Antibody substitutions at an acidic site on a bacterial nucleotidyl transferase domain

An acidic surface is hard to bind because each buried carboxylate needs a partner to replace the water it loses. The site considered here, on a bacterial polymerase nucleotidyl transferase domain-containing protein, mixes such groups with aromatic side chains across helices and loops. The binder is an antibody Fv. All structures and binding changes come from computational prediction, with no laboratory measurement.

Target sequence: MTKEYILDFLKNNKQLLKEKYNVTKIGLFGSYARDEANEGSDIDLIIETSKKDFFLKSDLKDFLENTFDSKIDIGYLDSIREFYKRRIEKEILYV

Starting design: VH: EVTLKESGPALVKPTQTLTLTCTFSGFSAPLSNVGAGWIRQPPGKALEWLANIKLKDKKYYNPSLKNRLTISKDTSKNQVVLTMTNMDPVDTATYYCARIGVMAFSVWGQGTMVTVSS VL: DIQMTQSPSSLSASVGDRVTITCLASEDINNTYAWYQQKPGKAPKLLIYAAKYLQSGVPSRFSGSGSGTDYTLTISSLQPEDFATYYCQQGYNYPYTFGGGTKVEIK

This is the structural model for those sequences.
Amino acid sequence: MTKEYILDFLKNNKQLLKEKYNVTKIGLFGSYARDEANEGSDIDLIIETSKKDFFLKSDLKDFLENTFDSKIDIGYLDSIREFYKRRIEKEILYV
Amino acid sequence: EVTLKESGPALVKPTQTLTLTCTFSGFSAPLSNVGAGWIRQPPGKALEWLANIKLKDKKYYNPSLKNRLTISKDTSKNQVVLTMTNMDPVDTATYYCARIGVMAFSVWGQGTMVTVSS
Amino acid sequence: DIQMTQSPSSLSASVGDRVTITCLASEDINNTYAWYQQKPGKAPKLLIYAAKYLQSGVPSRFSGSGSGTDYTLTISSLQPEDFATYYCQQGYNYPYTFGGGTKVEIK
Repeated sequence: MTKEYILDFLKNNKQLLKEKYNVTKIGLFGSYARDEANEGSDIDLIIETSKKDFFLKSDLKDFLENTFDSKIDIGYLDSIREFYKRRIEKEILYV
Repeated sequence: EVTLKESGPALVKPTQTLTLTCTFSGFSAPLSNVGAGWIRQPPGKALEWLANIKLKDKKYYNPSLKNRLTISKDTSKNQVVLTMTNMDPVDTATYYCARIGVMAFSVWGQGTMVTVSS
Repeated sequence: DIQMTQSPSSLSASVGDRVTITCLASEDINNTYAWYQQKPGKAPKLLIYAAKYLQSGVPSRFSGSGSGTDYTLTISSLQPEDFATYYCQQGYNYPYTFGGGTKVEIK
């Protein structure tokens, strides 16, 4: 599975993500974004939402895990520890 | 590099239960985070999907096999196990295990030939 | 169950030829399908997933196209190592189903 496929899927489903999961912005970071992923790598995502909702975030995680057959880690940029935040902001690929 | 290897009996008598084991090697993530499936191929014939076990232990079976199949993970041994009951000569095939990725099979084992005869 | 009708069942071609293999699904599968290559005595190998995405290590002469019910695998310039049997597979609904296969023979 490639970075290209992940980004294309997210881009092609932006309306679904907005309407069903309140997602206004979504980006890829971590090993897939750095082209360092291997078999079993997690998919690391950053989201912004119109309204933070724990259950919708959990449902989004389940939807994407079923789609990609990979473990999904979803975070809000504002919830990441400050000393990691600058590195993630440089590598993140928004769609 | 991830590899998969099937193990089990090469010969099974009609009515017996077949147990096949798929061992995962070279995997950096725990087996609990990996989906796996089983596919068979009778000699000279097309591929037939048997079962999947996905993340969160979600299990799916080919309904044409009428509850003859059971799939499970043994995460302590890095193994996925398939059990198939009431074997018949028409079940003679090469059995493959495979890793699931994007609703397809991204890595396959070498396969194991199972012959069902008296 | 979604039936996958693959054609042709076999073909013969020369090195350098453009080869196309077609898979017809009995219903819309929303690009949720894959192509496999299988050589005699070997396990299948994933070539293309999700209609058009190349698996890592697969040569760029392989491509996938199509939408809805009609899907095509293309080999732009056939090489001697491409002599194999090819299968399509849908993953849209359970049970997953495969096409009957296409045997490609190098003339």

Residues are numbered sequentially along each chain. In the starting model, heavy-chain K54, K56 and R99 form salt bridges with the target, while heavy-chain V102 and light-chain Y49, A50 and Y53 surround target Y5. Each candidate is built from and compared with the working design, the best one so far.

Heavy-chain R99I with light-chain Y53F is predicted to diminish binding sharply. R99, in CDR-H3, forms a salt bridge with target E39, and Y53, in CDR-L2, hydrogen-bonds to target D8. The replacements lack the charge and hydroxyl involved, but the candidate has no reliable pose and neither substitution can be blamed alone.

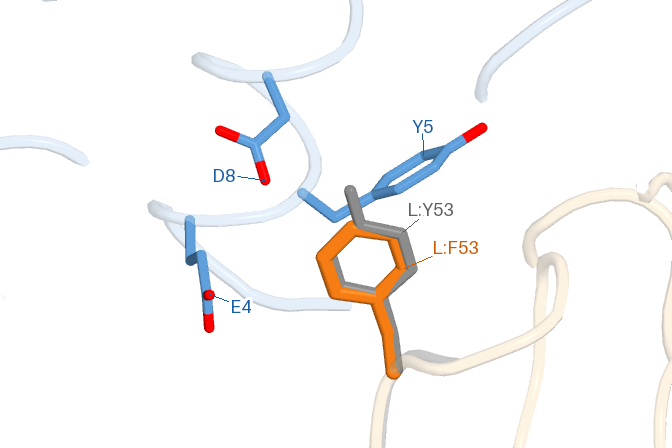
Light-chain Y53F overlaid on the earlier pose, with the old side chain gray, the new one orange, and target E4, Y5 and D8 blue. Here and below, any dashes link polar atoms that lie close in one sampled model; the discussion ignores those that don't recur across predictions.

Heavy-chain V102P/S106D, in CDR-H3, is also expected to diminish binding greatly. V102 rests against target M1 and Y5 and hydrogen-bonds through its backbone to target D69, while S106 only grazes target E39. No dependable pose emerges, but proline lacks an amide hydrogen and aspartate could repel E39.

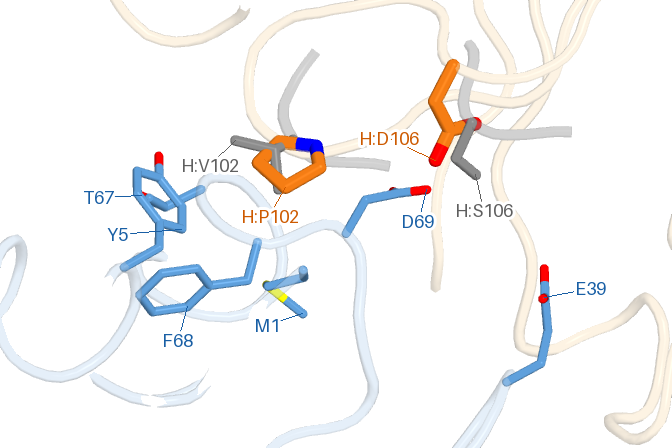
Heavy-chain V102P/S106D with target M1, Y5, E39 and D69.

On its own, heavy-chain V102P is predicted to diminish binding. Its pose is again uncertain, so the fate of the valine's contacts is unknown. The milder penalty suggests that S106D adds to the harm in the paired candidate.

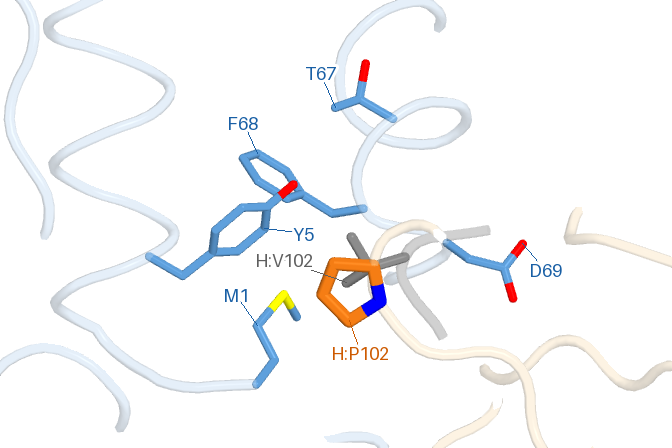
Heavy-chain V102P with target M1, Y5, F68 and D69.

Heavy-chain M103R, in CDR-H3, is predicted to boost binding and enters the working design. Arginine keeps methionine's backbone hydrogen bond to target D69, and also lies against target N66 and bonds to its backbone. Neighboring heavy-chain V102 gains a backbone-to-backbone bond with target F68. A long hydrogen-bond donor plausibly suits the carbonyls at this helix end.

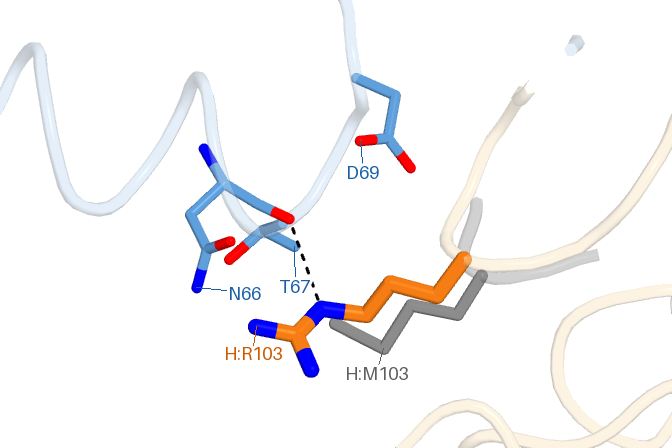
Heavy-chain M103R with target N66, T67 and D69.

The framework substitution light-chain Y49N diminishes predicted binding. Tyrosine covers target M1 and Y5 and hydrogen-bonds to the backbone of target T2. Asparagine is probably too short to do both, although the model cannot place this candidate reliably.

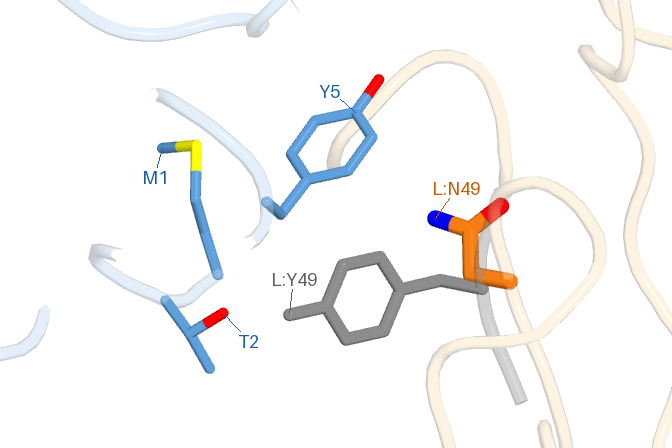
Light-chain Y49N with target M1, T2 and Y5.

Heavy-chain K54R/V102P leaves predicted binding about unchanged and is not retained. In CDR-H2, arginine preserves lysine's hydrogen bond to target N66 and salt bridge with target D69, adding a bond to the N66 backbone. Heavy-chain R103 also gains a bond to N66. Proline touches target M1, Y5 and F68 but forfeits valine's backbone bonds, so gains and losses may cancel.

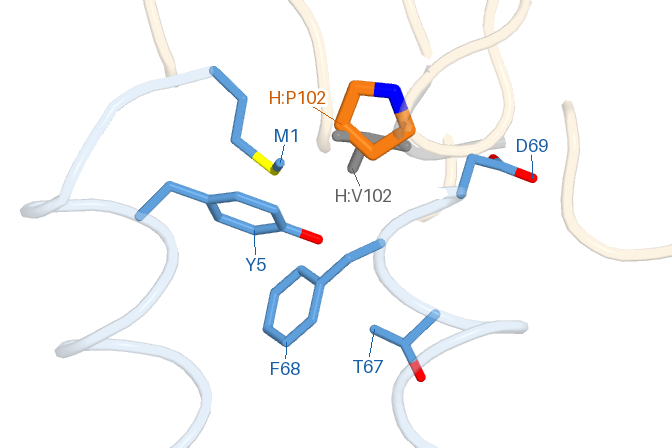
Heavy-chain V102P beside target M1, Y5, F68 and D69.

With light-chain Y53R, binding is expected to diminish steeply. Tyrosine lies against target E4 and Y5 while bonding to target D8, whereas arginine yields no trustworthy pose. A positive charge appears to be a poor exchange for the ring, even beside acidic residues.

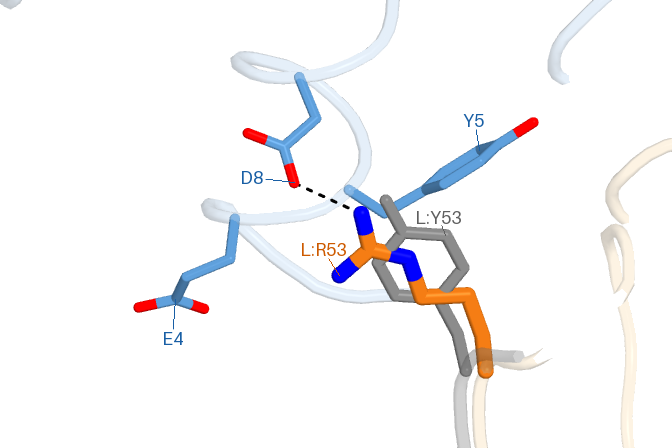
Light-chain Y53R with target E4, Y5 and D8.

Light-chain Y49L is predicted to diminish binding. Leucine sustains none of tyrosine's contacts with target M1, T2 and Y5, although heavy-chain V102 gains packing against target F68. Hydrophobicity without tyrosine's reach and hydroxyl seems insufficient.

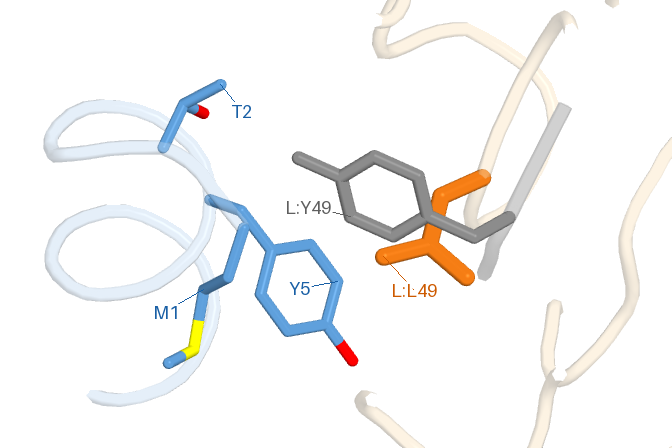
Light-chain Y49L with target M1, T2 and Y5.

Light-chain Y53H likewise diminishes modelled binding. Its contacts are unresolved, but the smaller ring may be unable to cover target E4 and Y5 while reaching target D8, as tyrosine does.

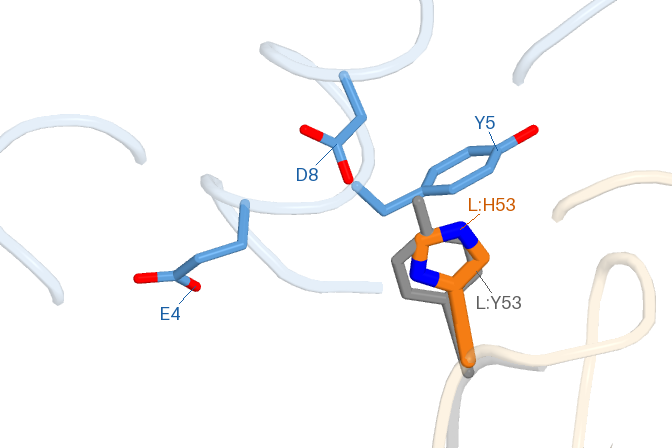
Light-chain Y53H with target E4, Y5 and D8.

Heavy-chain G101L, in CDR-H3, is expected to boost binding and is carried forward. Glycine only brushes target F68 and D69, whereas leucine reaches target M1, probably burying more nonpolar surface. Heavy-chain L55 also comes against target D69.

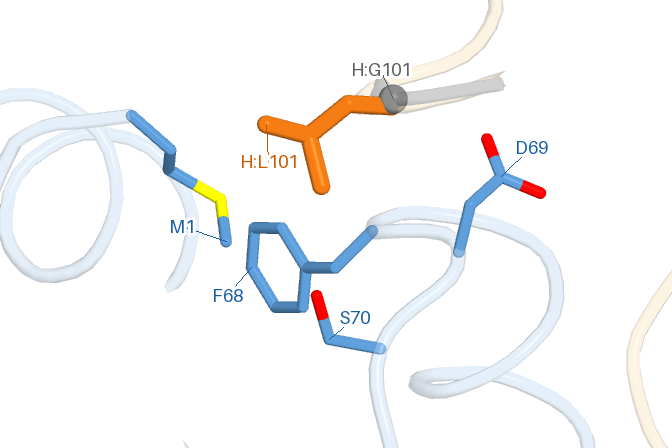
Heavy-chain G101L with target M1, F68, D69 and S70.

Heavy-chain G35V with light-chain T32F is predicted to boost binding greatly, and both join the working design. Neither original residue, in CDR-H1 and CDR-L1 respectively, holds a consistent contact. Valine now meets target D69 and phenylalanine meets target T67, while heavy-chain L55 trades target D69 and K71 for E65. The larger side chains likely fill gaps, though their contributions cannot be separated.

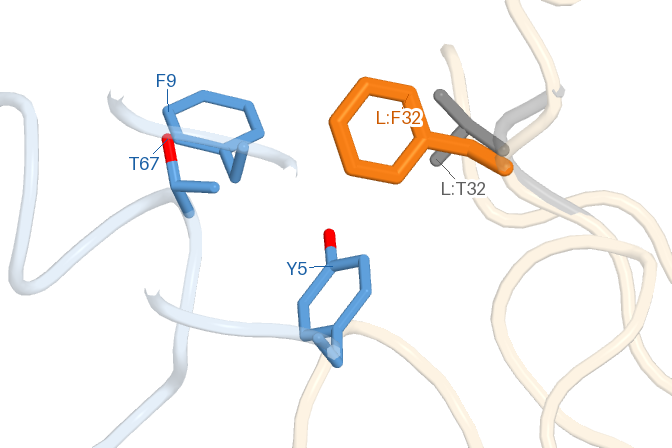
Light-chain T32F with target Y5, F9 and T67.

Predicted binding holds steady with heavy-chain R99K, and the working design keeps arginine. Lysine reproduces both the salt bridge with target E39 and the bond to its backbone, suggesting that either cation serves. Lysine also packs against E39, and heavy-chain S106 and V107 gain contacts there, while heavy-chain V102 loses its bond to target D69.

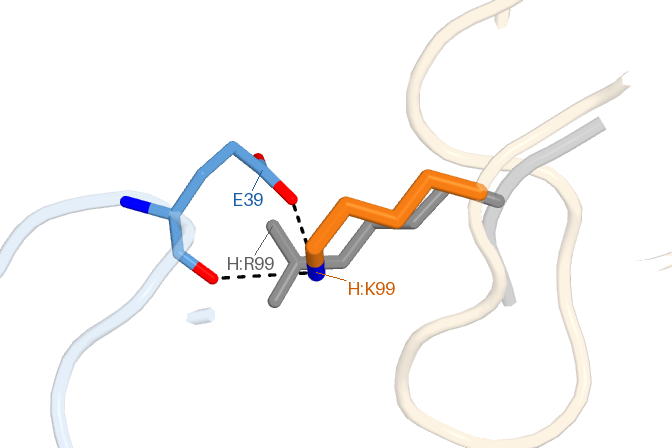
Heavy-chain R99K with target E39.

Heavy-chain V35L is predicted to diminish binding severely. Leucine touches target D69 as valine does, but heavy-chain K54 loses its hydrogen bonds to target N66. The extra bulk may displace that polar network.

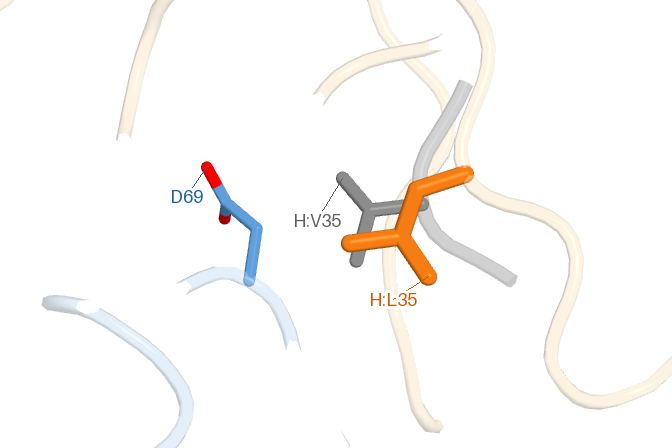
Heavy-chain V35L with target D69.

In the current working design, heavy-chain V102P diminishes expected binding. Proline retains packing against target M1 and Y5 and adds F68, but valine's backbone bonds to target F68 and D69 disappear. Heavy-chain K54 also loses its bond to the target N66 backbone. The packing apparently fails to compensate.

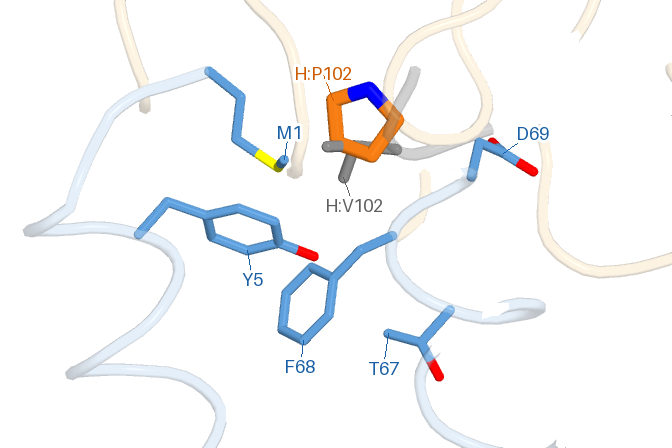
Heavy-chain V102P among target M1, Y5, T67, F68 and D69.

Binding is also predicted to diminish with heavy-chain V102Y. Tyrosine keeps the packing and the bond to target F68, and adds a bond to the target M1 backbone. However, its own bond to target D69 is lost, as is that of heavy-chain K54 to the target N66 backbone. The large ring may shift the loop.

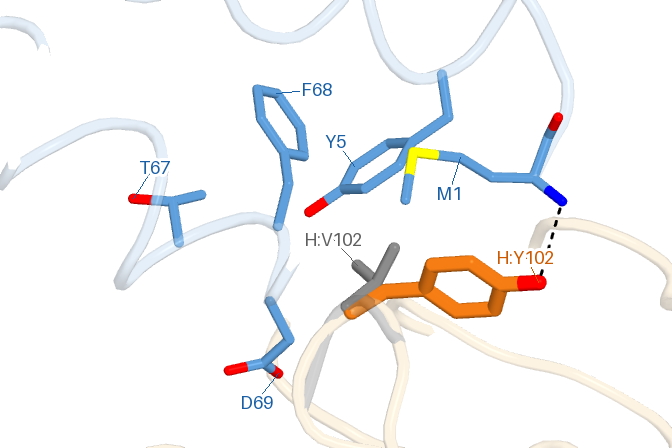
Heavy-chain V102Y with target M1, Y5, F68 and D69.

Heavy-chain F27Y/R103Q is expected to diminish binding. In CDR-H1, tyrosine extends phenylalanine's contact with target E39 to G40. Glutamine preserves arginine's bonds to target N66 and D69, although heavy-chain K54 loses a bond to N66. Contacts at the substituted positions do not explain the decline, but removing a positive charge near an acidic surface may contribute.

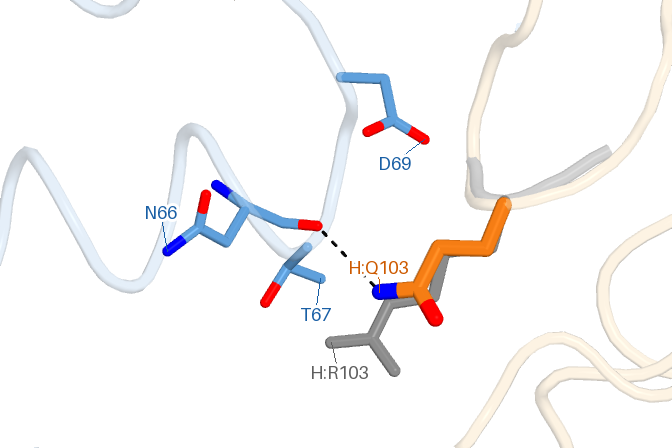
Heavy-chain R103Q with target N66, T67 and D69.

Combining heavy-chain K54Y with light-chain Y53L diminishes predicted binding drastically. The pair removes the amine that engages target N66 and D69 and the phenol that engages target Y5 and D8. No credible pose results, and either loss could be responsible.

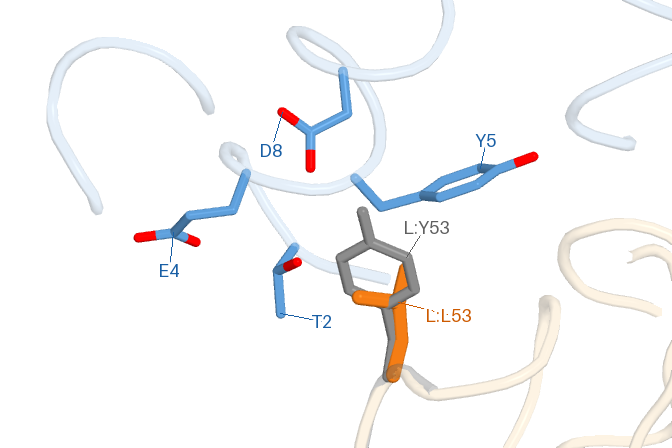
Light-chain Y53L overlaid on the earlier pose, with target T2, E4, Y5 and D8.

Heavy-chain V102H with light-chain Y49W is predicted to diminish binding. Both new rings still contact target M1 and Y5, but histidine loses the backbone bond to target D69, and tryptophan touches target T2 without tyrosine's hydrogen bonds. These polar losses may account for the result, in unknown proportions.

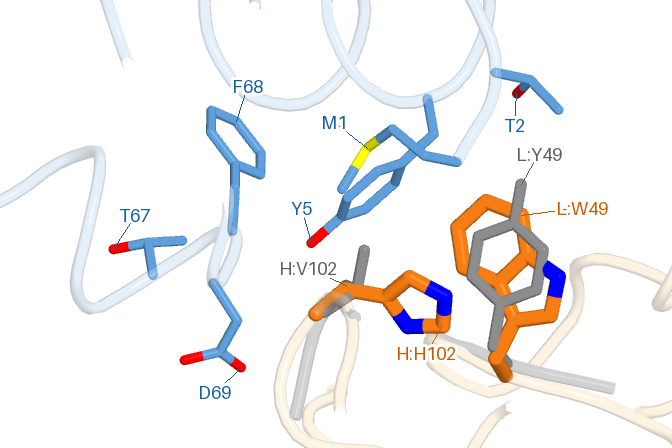
Heavy-chain V102H and light-chain Y49W with target M1, T2, Y5, F68 and D69.

The best design overall carries heavy-chain G35V/G101L/M103R and light-chain T32F. Its interface is modelled with confidence, and together the substitutions are predicted to boost binding greatly over the start.

Final design: VH: EVTLKESGPALVKPTQTLTLTCTFSGFSAPLSNVVAGWIRQPPGKALEWLANIKLKDKKYYNPSLKNRLTISKDTSKNQVVLTMTNMDPVDTATYYCARILVRAFSVWGQGTMVTVSS VL: DIQMTQSPSSLSASVGDRVTITCLASEDINNFYAWYQQKPGKAPKLLIYAAKYLQSGVPSRFSGSGSGTDYTLTISSLQPEDFATYYCQQGYNYPYTFGGGTKVEIK

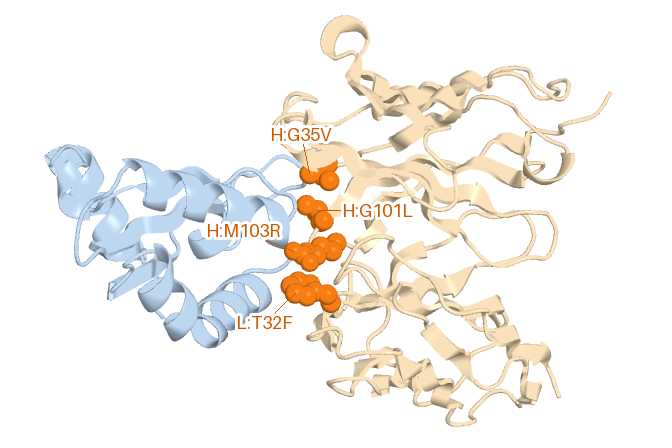
The final complex, with the target pale blue, the binder pale orange and side chains that differ from the start as orange spheres.

The predictions favor a binder that meets this target's acidic loops and the adjoining helix end with cations and hydrogen-bond donors. That means heavy-chain K54 and R103 at target N66 and D69, and arginine or lysine at heavy-chain 99 for target E39. Around target M1, T2, Y5 and D8, they favor tyrosines at light-chain 49 and 53, each supplying a ring and a hydroxyl, along with leucine at heavy-chain 101. Heavy-chain 102 fares best as a compact valine with its backbone free to hydrogen-bond. Heavy-chain V35 and light-chain F32 are favored as a pair for packing against target D69 and T67. The predictions argue against replacing either light-chain tyrosine, placing proline or a bulky ring at heavy-chain 102, enlarging heavy-chain 35 to leucine and, on the evidence of paired substitutions only, removing positive charges from the interface.